Mutational analysis of a minibinder against Regulator of ribonuclease activity B

The surface covered by the binder on Regulator of ribonuclease activity B, from Psychromonas ingrahamii, spanned helices, strands and their connecting loops, and mixed hydrophobic patches with many acidic side chains. All structures and binding outcomes described here were computed, and none rests on an experimental measurement.

Target sequence: MEKALSLEELLAEYREETEEIVEAILEDGSNPDAVYMIEHHLSCTDFDVLEKAAIACFKKGYEVTDPEECELEDGSIILSFDVTVEMNLDEEAIMEDIEKLVVLAQSFSIDYDGWGTYPEE

Starting minibinder, 80 residues: SNMTVMEFLALYTIEEIKEELVSFKFRFLRFLREQGISKKEAFEIIEKEAPEELLELLKKVFPNYFNERGEGYGRKYKRR

A model of the two together, with the target as the first chain:
């Protein structure tokens, strides 16, 4: 039986994931001093709700991508957009944005699905 | 009745798209989903049929569909 995670527990999980992502990028030889495009993923099944969340992110000064459909492992479809931030590969700074976006996602009843990026020279 | 991609885009002026960019992005995706048109089909039609000014704008509005990205790191989608 699974219990819903508290905000503190969620952030601890995202910190572990962030450490793993940064380690993987650097082990593959990406430049630790480069500026990266950090892409945070936000999703839900309701277009109107997701649109309101994207507008809220944009008004807070975040860059927001076009929405897309994503197919889950069980074959169902969700809708998502990314919040993108250009920054150094700084785990603590990434975690500050994660906390803000997790709180925003909870306020709109949408999901924060983690983040990703691409290697840089 | 069904509406074509170019008929949907004709509902907007260039200025209207620029002024309400985030809302336009979401409304276009909803339109494609409701009509059963894939993004690939839609952007092929746009490249083929859109006037140059509109095409240039849409390349800026939807950069992910007109630009290629290599493989990335991270990203896990949570299931509902």
């Amino acid at each position: 039986m699974e219990k819903a995670l508290s905000l503190e527990e969620l952030l601890a999980e995202y910190r572990e994931e962030t450490e793993e992502i940064v380690e993987a990028i650097l082990e593959d030889g990406s430049n630790p001093d480069a500026v990266y495009m950090i892409e945070h993923h936000l999703s839900c099944t309701d277009f109107d709700v997701l649109e309101k969340a994207a507008i809220a992110c944009f008004k807070k000064g975040y860059e927001v991508t076009d929405p897309e459909e994503c197919e889950l492992e069980d074959g169902s479809i969700i809708l998502s957009f990314d919040v993108t931030v250009e920054m150094n590969l700084d785990e603590e700074a990434i975690m500050e944005d994660i906390e803000k976006l997790v709180v925003l996602a909870q306020s709109f009843s949408i999901d924060y699905d983690g983040w990703g990026t691409y290697p840089e020279e | 009745s069904n509406m074509t991609v170019m008929e949907f885009l004709a509902l907007y002026t260039i200025e209207e798209i620029k002024e309400e960019l985030v809302s336009f992005k979401f409304r276009f995706l909803r339109f494609l989903r409701e009509q059963g048109i894939s993004k690939k089909e839609a952007f092929e039609i746009i490249e083929k049929e859109a006037p140059e000014e509109l095409l240039e704008l849409l390349k800026k509005v939807f950069p992910n569909y007109f630009n290629e990205r290599g493989e990335g790191y991270g990203r896990k989608y949570k299931r509902r």

On the target, this surface included helical residues such as I25, F47 and F58, strand residues such as H41, E69 and C70, and the loops around D66 and Y118. The starting binder could not be placed on it with confidence. Each variant was made from, and compared with, the best design so far, termed the parent.

1. R30V/Y73Q/G74L/R75T was predicted to weaken binding. The mutations removed an arginine from binder helix 3 and rewrote part of the C-terminal loop. Neither this variant nor the starting design had a reliable pose, so contacts could not explain the difference, and the starting design remained the parent.

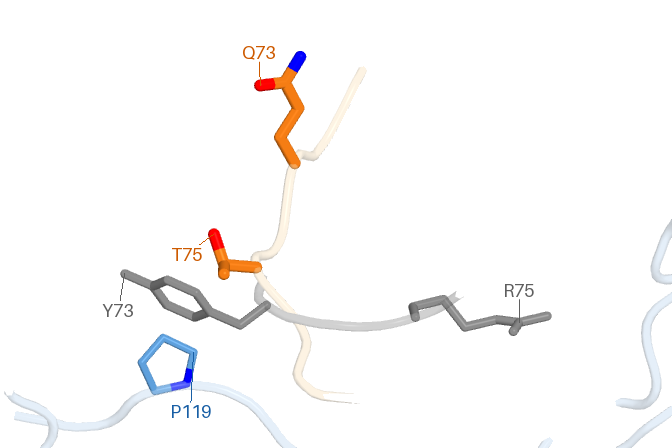
R75T and Y73Q near target P119, with the old binder laid onto the new pose; old side chains are gray, new ones orange and target residues blue. These views use one predicted model apiece and draw its polar contacts as dashes; only those that persist from model to model count as bonds in the text.

2. F26W/L29Y, both in helix 3, was predicted to strengthen binding slightly and became the parent. The binder now had a defined position, with W26 against target F47, L50, E51, A54, D66, P67 and F81, and Y29 against target F47, P67 and L79. The larger rings may have helped seat the helix on this mostly hydrophobic patch, although their contributions were not separated.

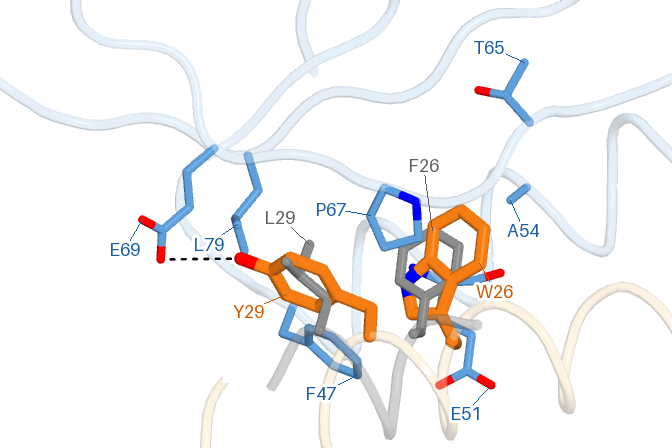
F26W and L29Y among target F47, E51, A54, P67 and L79.

3. Weaker binding was predicted for R33K/K39F/Y73S/K78G, which was discarded. In the parent, binder R33 and K39 formed salt bridges with target E69 and D66, respectively, while binder Y73 lay against target A24, I25 and P119 and hydrogen-bonded to D28. The variant could no longer be placed reliably, plausibly through loss of the lysine charge or the tyrosine ring.

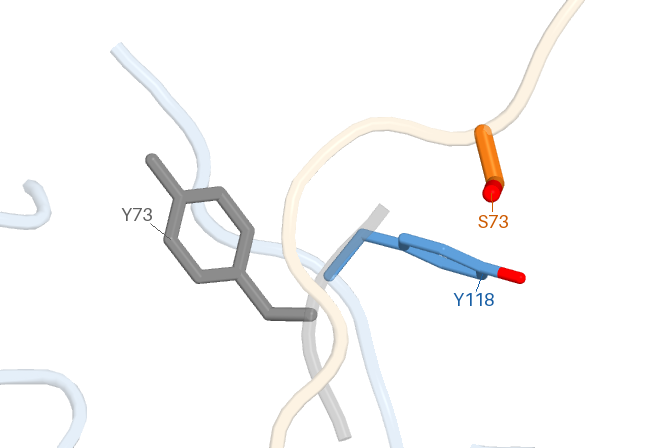
Y73S near target Y118, with the old binder laid onto the new pose.

4. Y29H/Y65N/Y77V was predicted to strengthen binding and was carried forward. H29 kept target F47 and P67 but no longer reached L79. In the binder's loop, N65 lost the tyrosine's hydrogen bond to target D66, and V77 met target H41 in place of C70 and S80. Binder W26 gained a hydrogen bond to the target F47 backbone, but these mixed changes did not clearly explain the improvement.

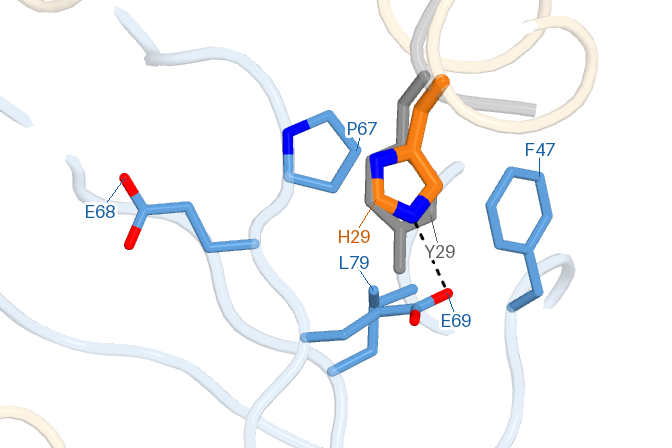
Y29H beside target F47, P67, E69 and L79.

5. W26K/R69K/K78H was predicted to weaken binding greatly and was dropped, with no dependable pose remaining. Binder R69 had paired with target E39, and K78 had only grazed target D113. The likeliest cause was W26K, which put a charge where a ring had rested among target F47, L50 and F81, though it was not tested alone.

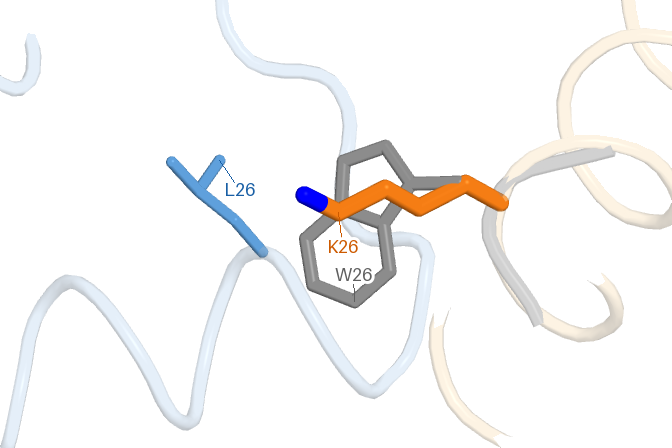
W26K near target L26, with the old binder laid onto the new pose.

6. K25Q/W26F/E71I became the parent, as it was predicted to strengthen binding. Q25 preserved the lysine's contacts with target V64 and D66, and I71, like the glutamate, only skimmed target Y118 and P119. F26 occupied the same patch as tryptophan, without reaching target F81 or hydrogen-bonding to F47. The contacts offered no evident reason for the gain, although removing a glutamate near an acidic target may have helped.

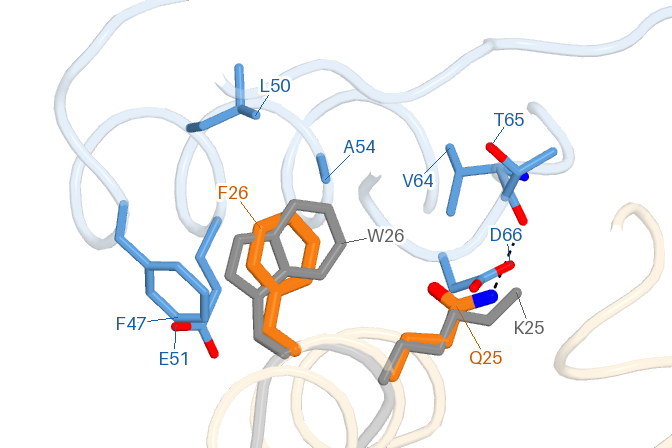
W26F and K25Q against target F47, L50, A54, V64 and D66.

7. H29L/Q35N/R75P/K78E left predicted binding about the same and was not adopted. L29 gave up a hydrogen bond to target E69, and P75 lost a salt bridge to target E17 and a backbone hydrogen bond with W115. Binder position 35 stayed off the interface. New interactions may have compensated, including a backbone hydrogen bond between binder E78 and target E71.

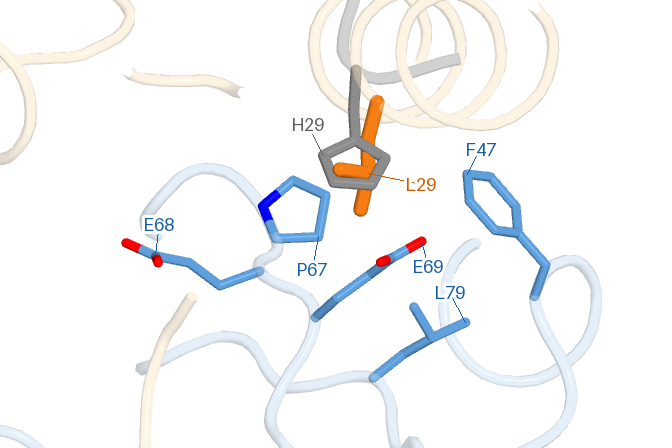
H29L beside target F47, P67, E68 and E69.

8. H29L/G72S/K78E was predicted to weaken binding, and the parent was retained. S72 sat closer to target Y118 than glycine had, and E78 brushed target C70 and E71, but L29 again lacked the hydrogen bond to target E69. The salt bridges from binder R69 and R75 to target E39 and E17 also disappeared, perhaps outweighing a new one from R69 to target E120.

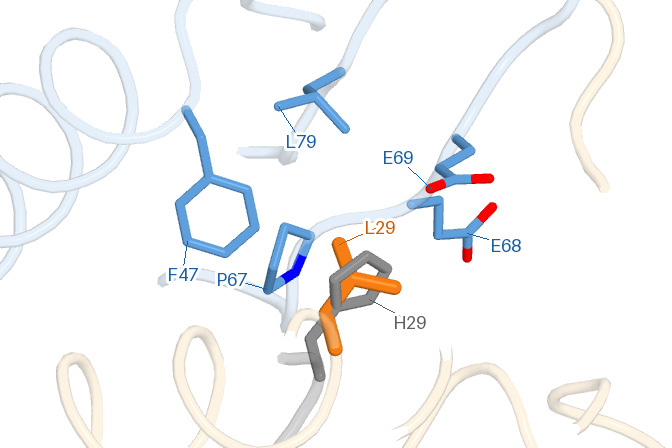
H29L with target F47, P67, E68 and L79.

9. L21K/H29L/G72S/K78E was predicted to strengthen binding, and all four mutations were kept. It differed from variant 8 only by L21K, which isolated the benefit of that helix 3 mutation in this background. Whereas leucine had scarcely reached target F58 in the parent, lysine lay against the ring and formed a salt bridge with target E63. Its hydrocarbon stem and charged tip appeared to suit a hydrophobic patch with an acidic rim.

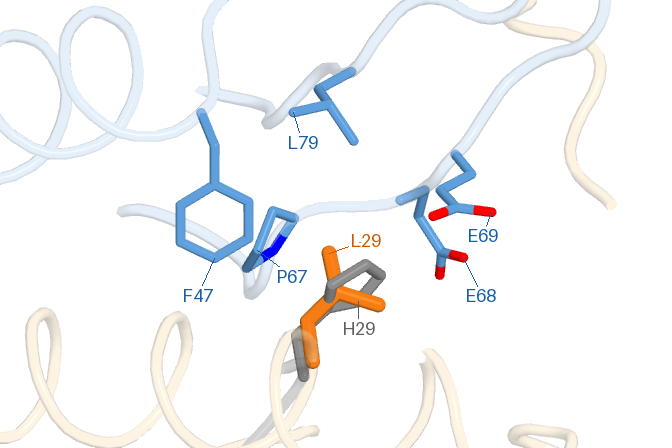
H29L near target F47, P67, E69 and L79.

10. A large weakening of binding was predicted for K21W/V22W, which was rejected. The parent's K21 had paired with target E63, and its V22 had nestled among target A54, I55 and F58. No trustworthy pose survived, suggesting that the lost charge, the added bulk or both prevented helix 3 from seating.

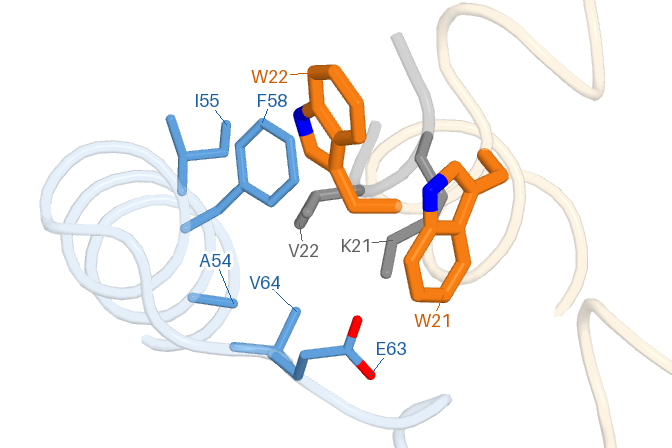
V22W and K21W beside target A54, I55, F58 and E63.

11. Q25F/S72F/V77Y/E78K made little difference to predicted binding, so the parent stood. F25 spread from target D66 across V64 to P67, F72 reached beyond target Y118 to E39 and H41, Y77 exchanged target H41 for S80, and K78 paired with target D111. Loss of the salt bridge between binder R69 and target E39 may have offset the added packing.

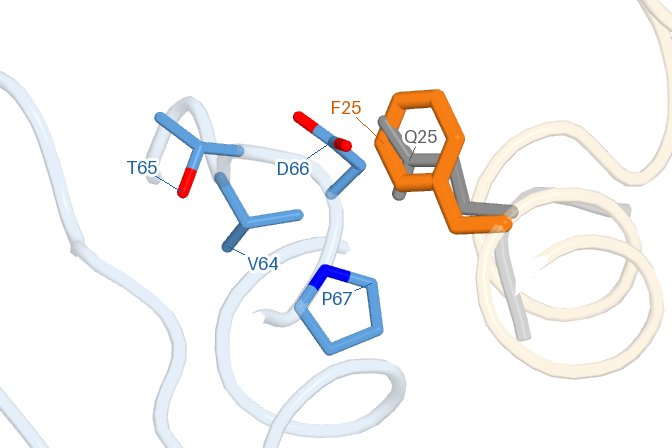
Q25F along target V64, T65, D66 and P67.

12. With N65Y/V77Y, predicted binding was essentially unchanged, and neither mutation was kept. Y65 made no lasting contact, whereas Y77 extended the valine's contacts with target H41 and C70 to L72, I78 and S80 and hydrogen-bonded to D113. Binder R69 again lost its bridge to target E39, possibly cancelling any benefit.

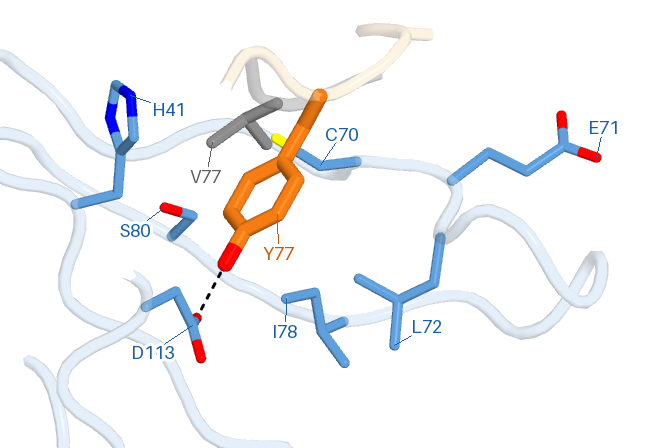
V77Y among target H41, C70, L72, I78, S80 and D113.

13. Q25M/I71E/V77Y/E78T was predicted to weaken binding and was set aside. M25 added contact with target T65, Y77 traded the valine's packing for a hydrogen bond to target Y118, and T78 had no stable partner. Binder R69 and R75 lost their bonds to target E39 and H41, respectively. These losses, or the return of a negative charge at binder position 71, could have been responsible.

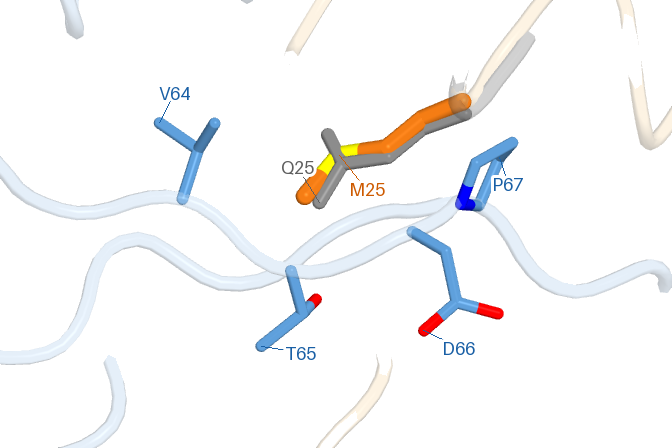
Q25M along target V64, T65, D66 and P67.

14. F26Y/N64K/R79H was also predicted to weaken binding, leaving the parent in place. Y26 touched the same residues as phenylalanine. H79 lost the arginine's salt bridges to target E68 and D82, while K64 paired with target E39 and D82, and binder R69 let go of E39. The new lysine may merely have taken over existing partners, and the tyrosine hydroxyl may have been costly to bury.

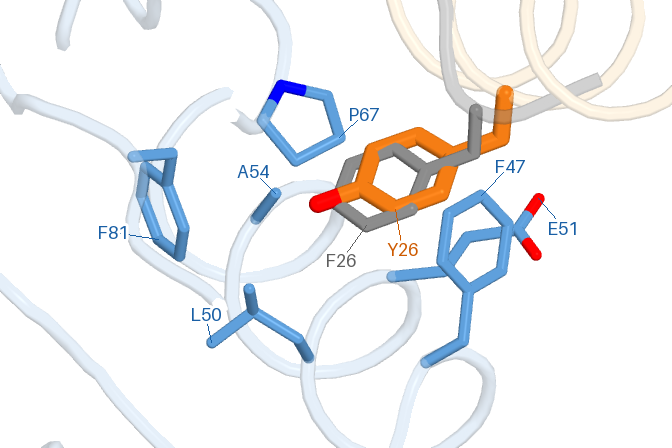
F26Y among target F47, L50, E51, A54, P67 and F81.

15. S23A/Q25R/I71R/R75P was predicted to weaken binding severely and was abandoned. The binder's placement became uncertain. Its S23 and I71 had been peripheral and Q25 had rested on target D66, whereas R75 had tied the loop to target E17, H41 and D113 to W115. Proline lacks both the charge and the backbone NH of arginine, but it had been tolerated in variant 7, so the accompanying mutations or the changed parent probably mattered.

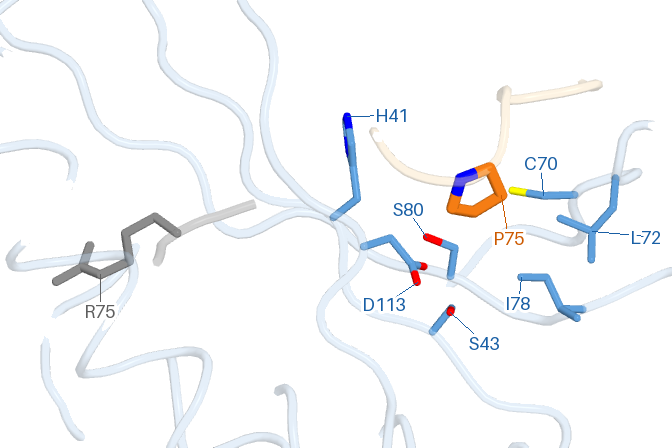
R75P near target H41, C70, S80 and D113, with the old binder laid onto the new pose.

16. For S23K/R69Y/Y73L, binding was predicted to weaken sharply, and the parent was kept. K23 leaned on target I55, but Y69 lost the arginine's hold on target E39 and Y118, and L73 left the site formed by target A24, I25, D28 and P119. The pose shifted, taking binder S72 and R75 to target E68. This suggested that Y73, R69 or both had held the loop in register.

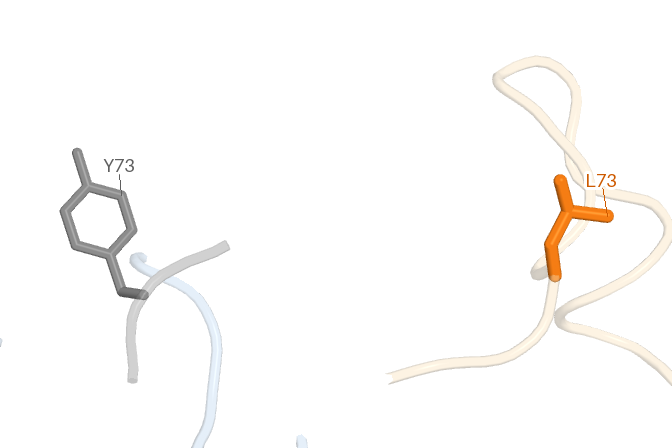
Y73L, with the old binder laid onto the new pose and no target residue close enough to draw.

17. Q25L/R33K/R69Q was predicted to weaken binding and was not retained. L25 still rested on target D66, and K33 preserved the salt bridge to target E69. Neutral Q69, however, lost the bridge to target E39 and most of the contact with Y118, making it the most plausible cause.

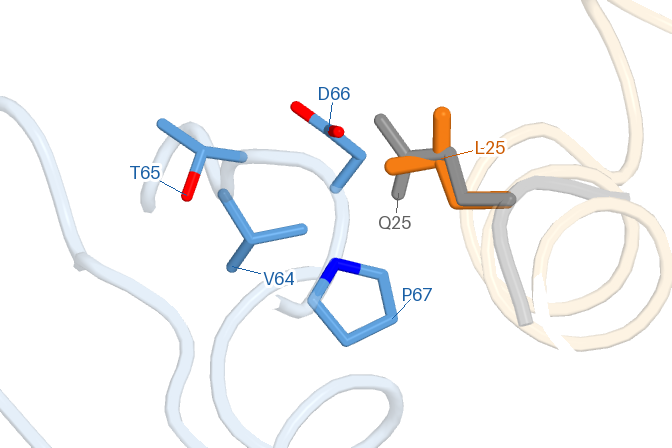
Q25L along target V64, T65, D66 and P67.

18. R33M/S72Y/V77Y was predicted neither to strengthen nor to weaken binding appreciably, and the parent stayed. Y72 added hydrogen bonds to target E39, H41 and G116, and Y77 to target S43 and D113. M33 kept contact with target E69 without the salt bridge, and binder K21 lost its bridge to target E63, so gains and losses may have balanced.

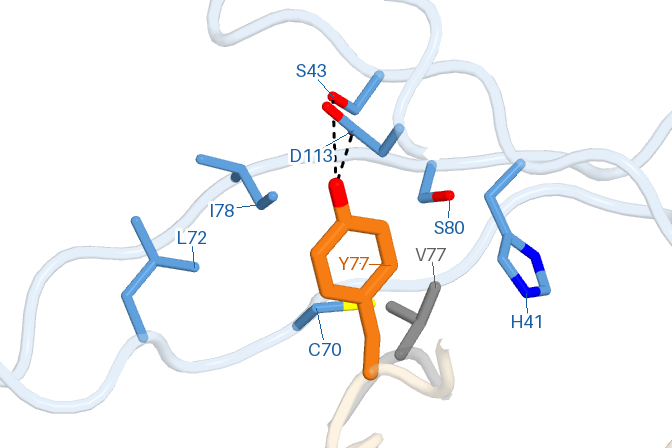
V77Y among target S43, C70, I78, S80 and D113.

19. R33M/A50V/V77Y was predicted to strengthen binding and was adopted. M33 lay against target E69 without the arginine's charge pairing, Y77 met target C70 and S80 instead of H41 and C70, and binder loop position 50 remained off the interface. The contacts did not explain the gain. Relative to variant 18, it could have come from adding V50, keeping S72 or both.

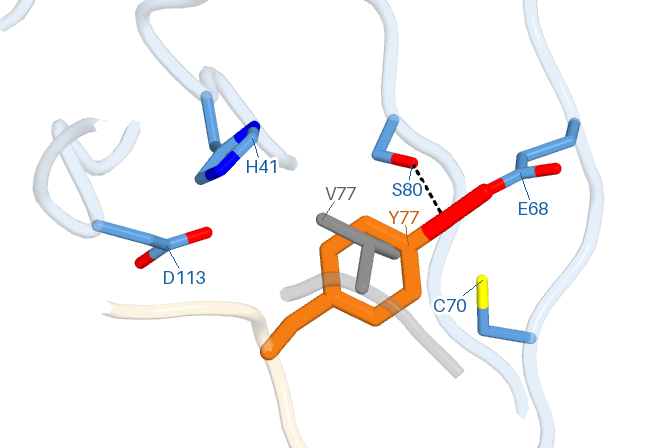
V77Y near target H41, C70, S80 and D113.

Variant 19 was the best design overall, with a confidently modelled interface and far stronger predicted binding than the start. It carried L21K/K25Q/R33M/A50V/Y65N/E71I/G72S/K78E, positions 26, 29 and 77 having returned to their original residues.

Final sequence: SNMTVMEFLALYTIEEIKEEKVSFQFRFLRFLMEQGISKKEAFEIIEKEVPEELLELLKKVFPNNFNERGISYGRKYERR

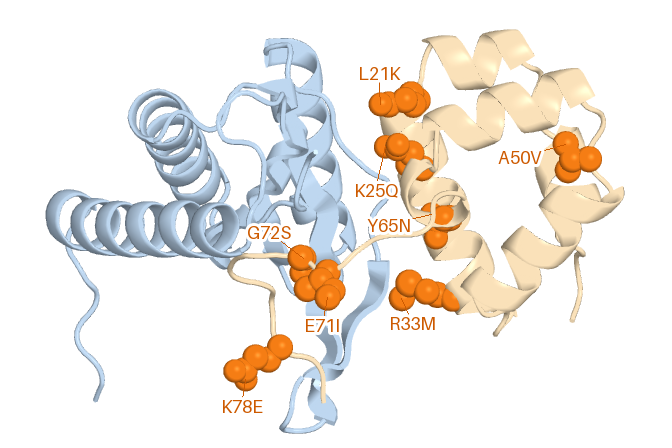
The final complex, with the target pale blue, the binder pale orange and side chains that differ from the start shown as orange spheres.

The predictions favored a binder that engaged this target through both a helix and a loop. On helix 3, they favored a compact hydrophobic V22 against target A54, I55 and F58, an aromatic F26 against target F47, L50 and P67, and an uncharged residue such as L29 alongside. Basic binder residues met the acidic rim, with K21 pairing with target E63, R30 with D48 and, from helix 4, K39 with D66. Of these, only K21 had its benefit isolated.

In the binder's loop, the favored arrangement placed Y73 against target A24, I25 and P119 with a hydrogen bond to D28, and paired R69 and R75 with target E39 and E17. Backbone hydrogen bonds to target W115 and T117 completed this attachment, while binder positions 33 and 77 accepted more than one kind of side chain. Although the evidence came from combined mutations, the predictions argued against a charge at binder position 26, tryptophans at 21 and 22, and replacement of R69 or Y73. Extra aromatic contacts brought no predicted gain when the salt bridges made by binder K21 or R69 were lost in exchange.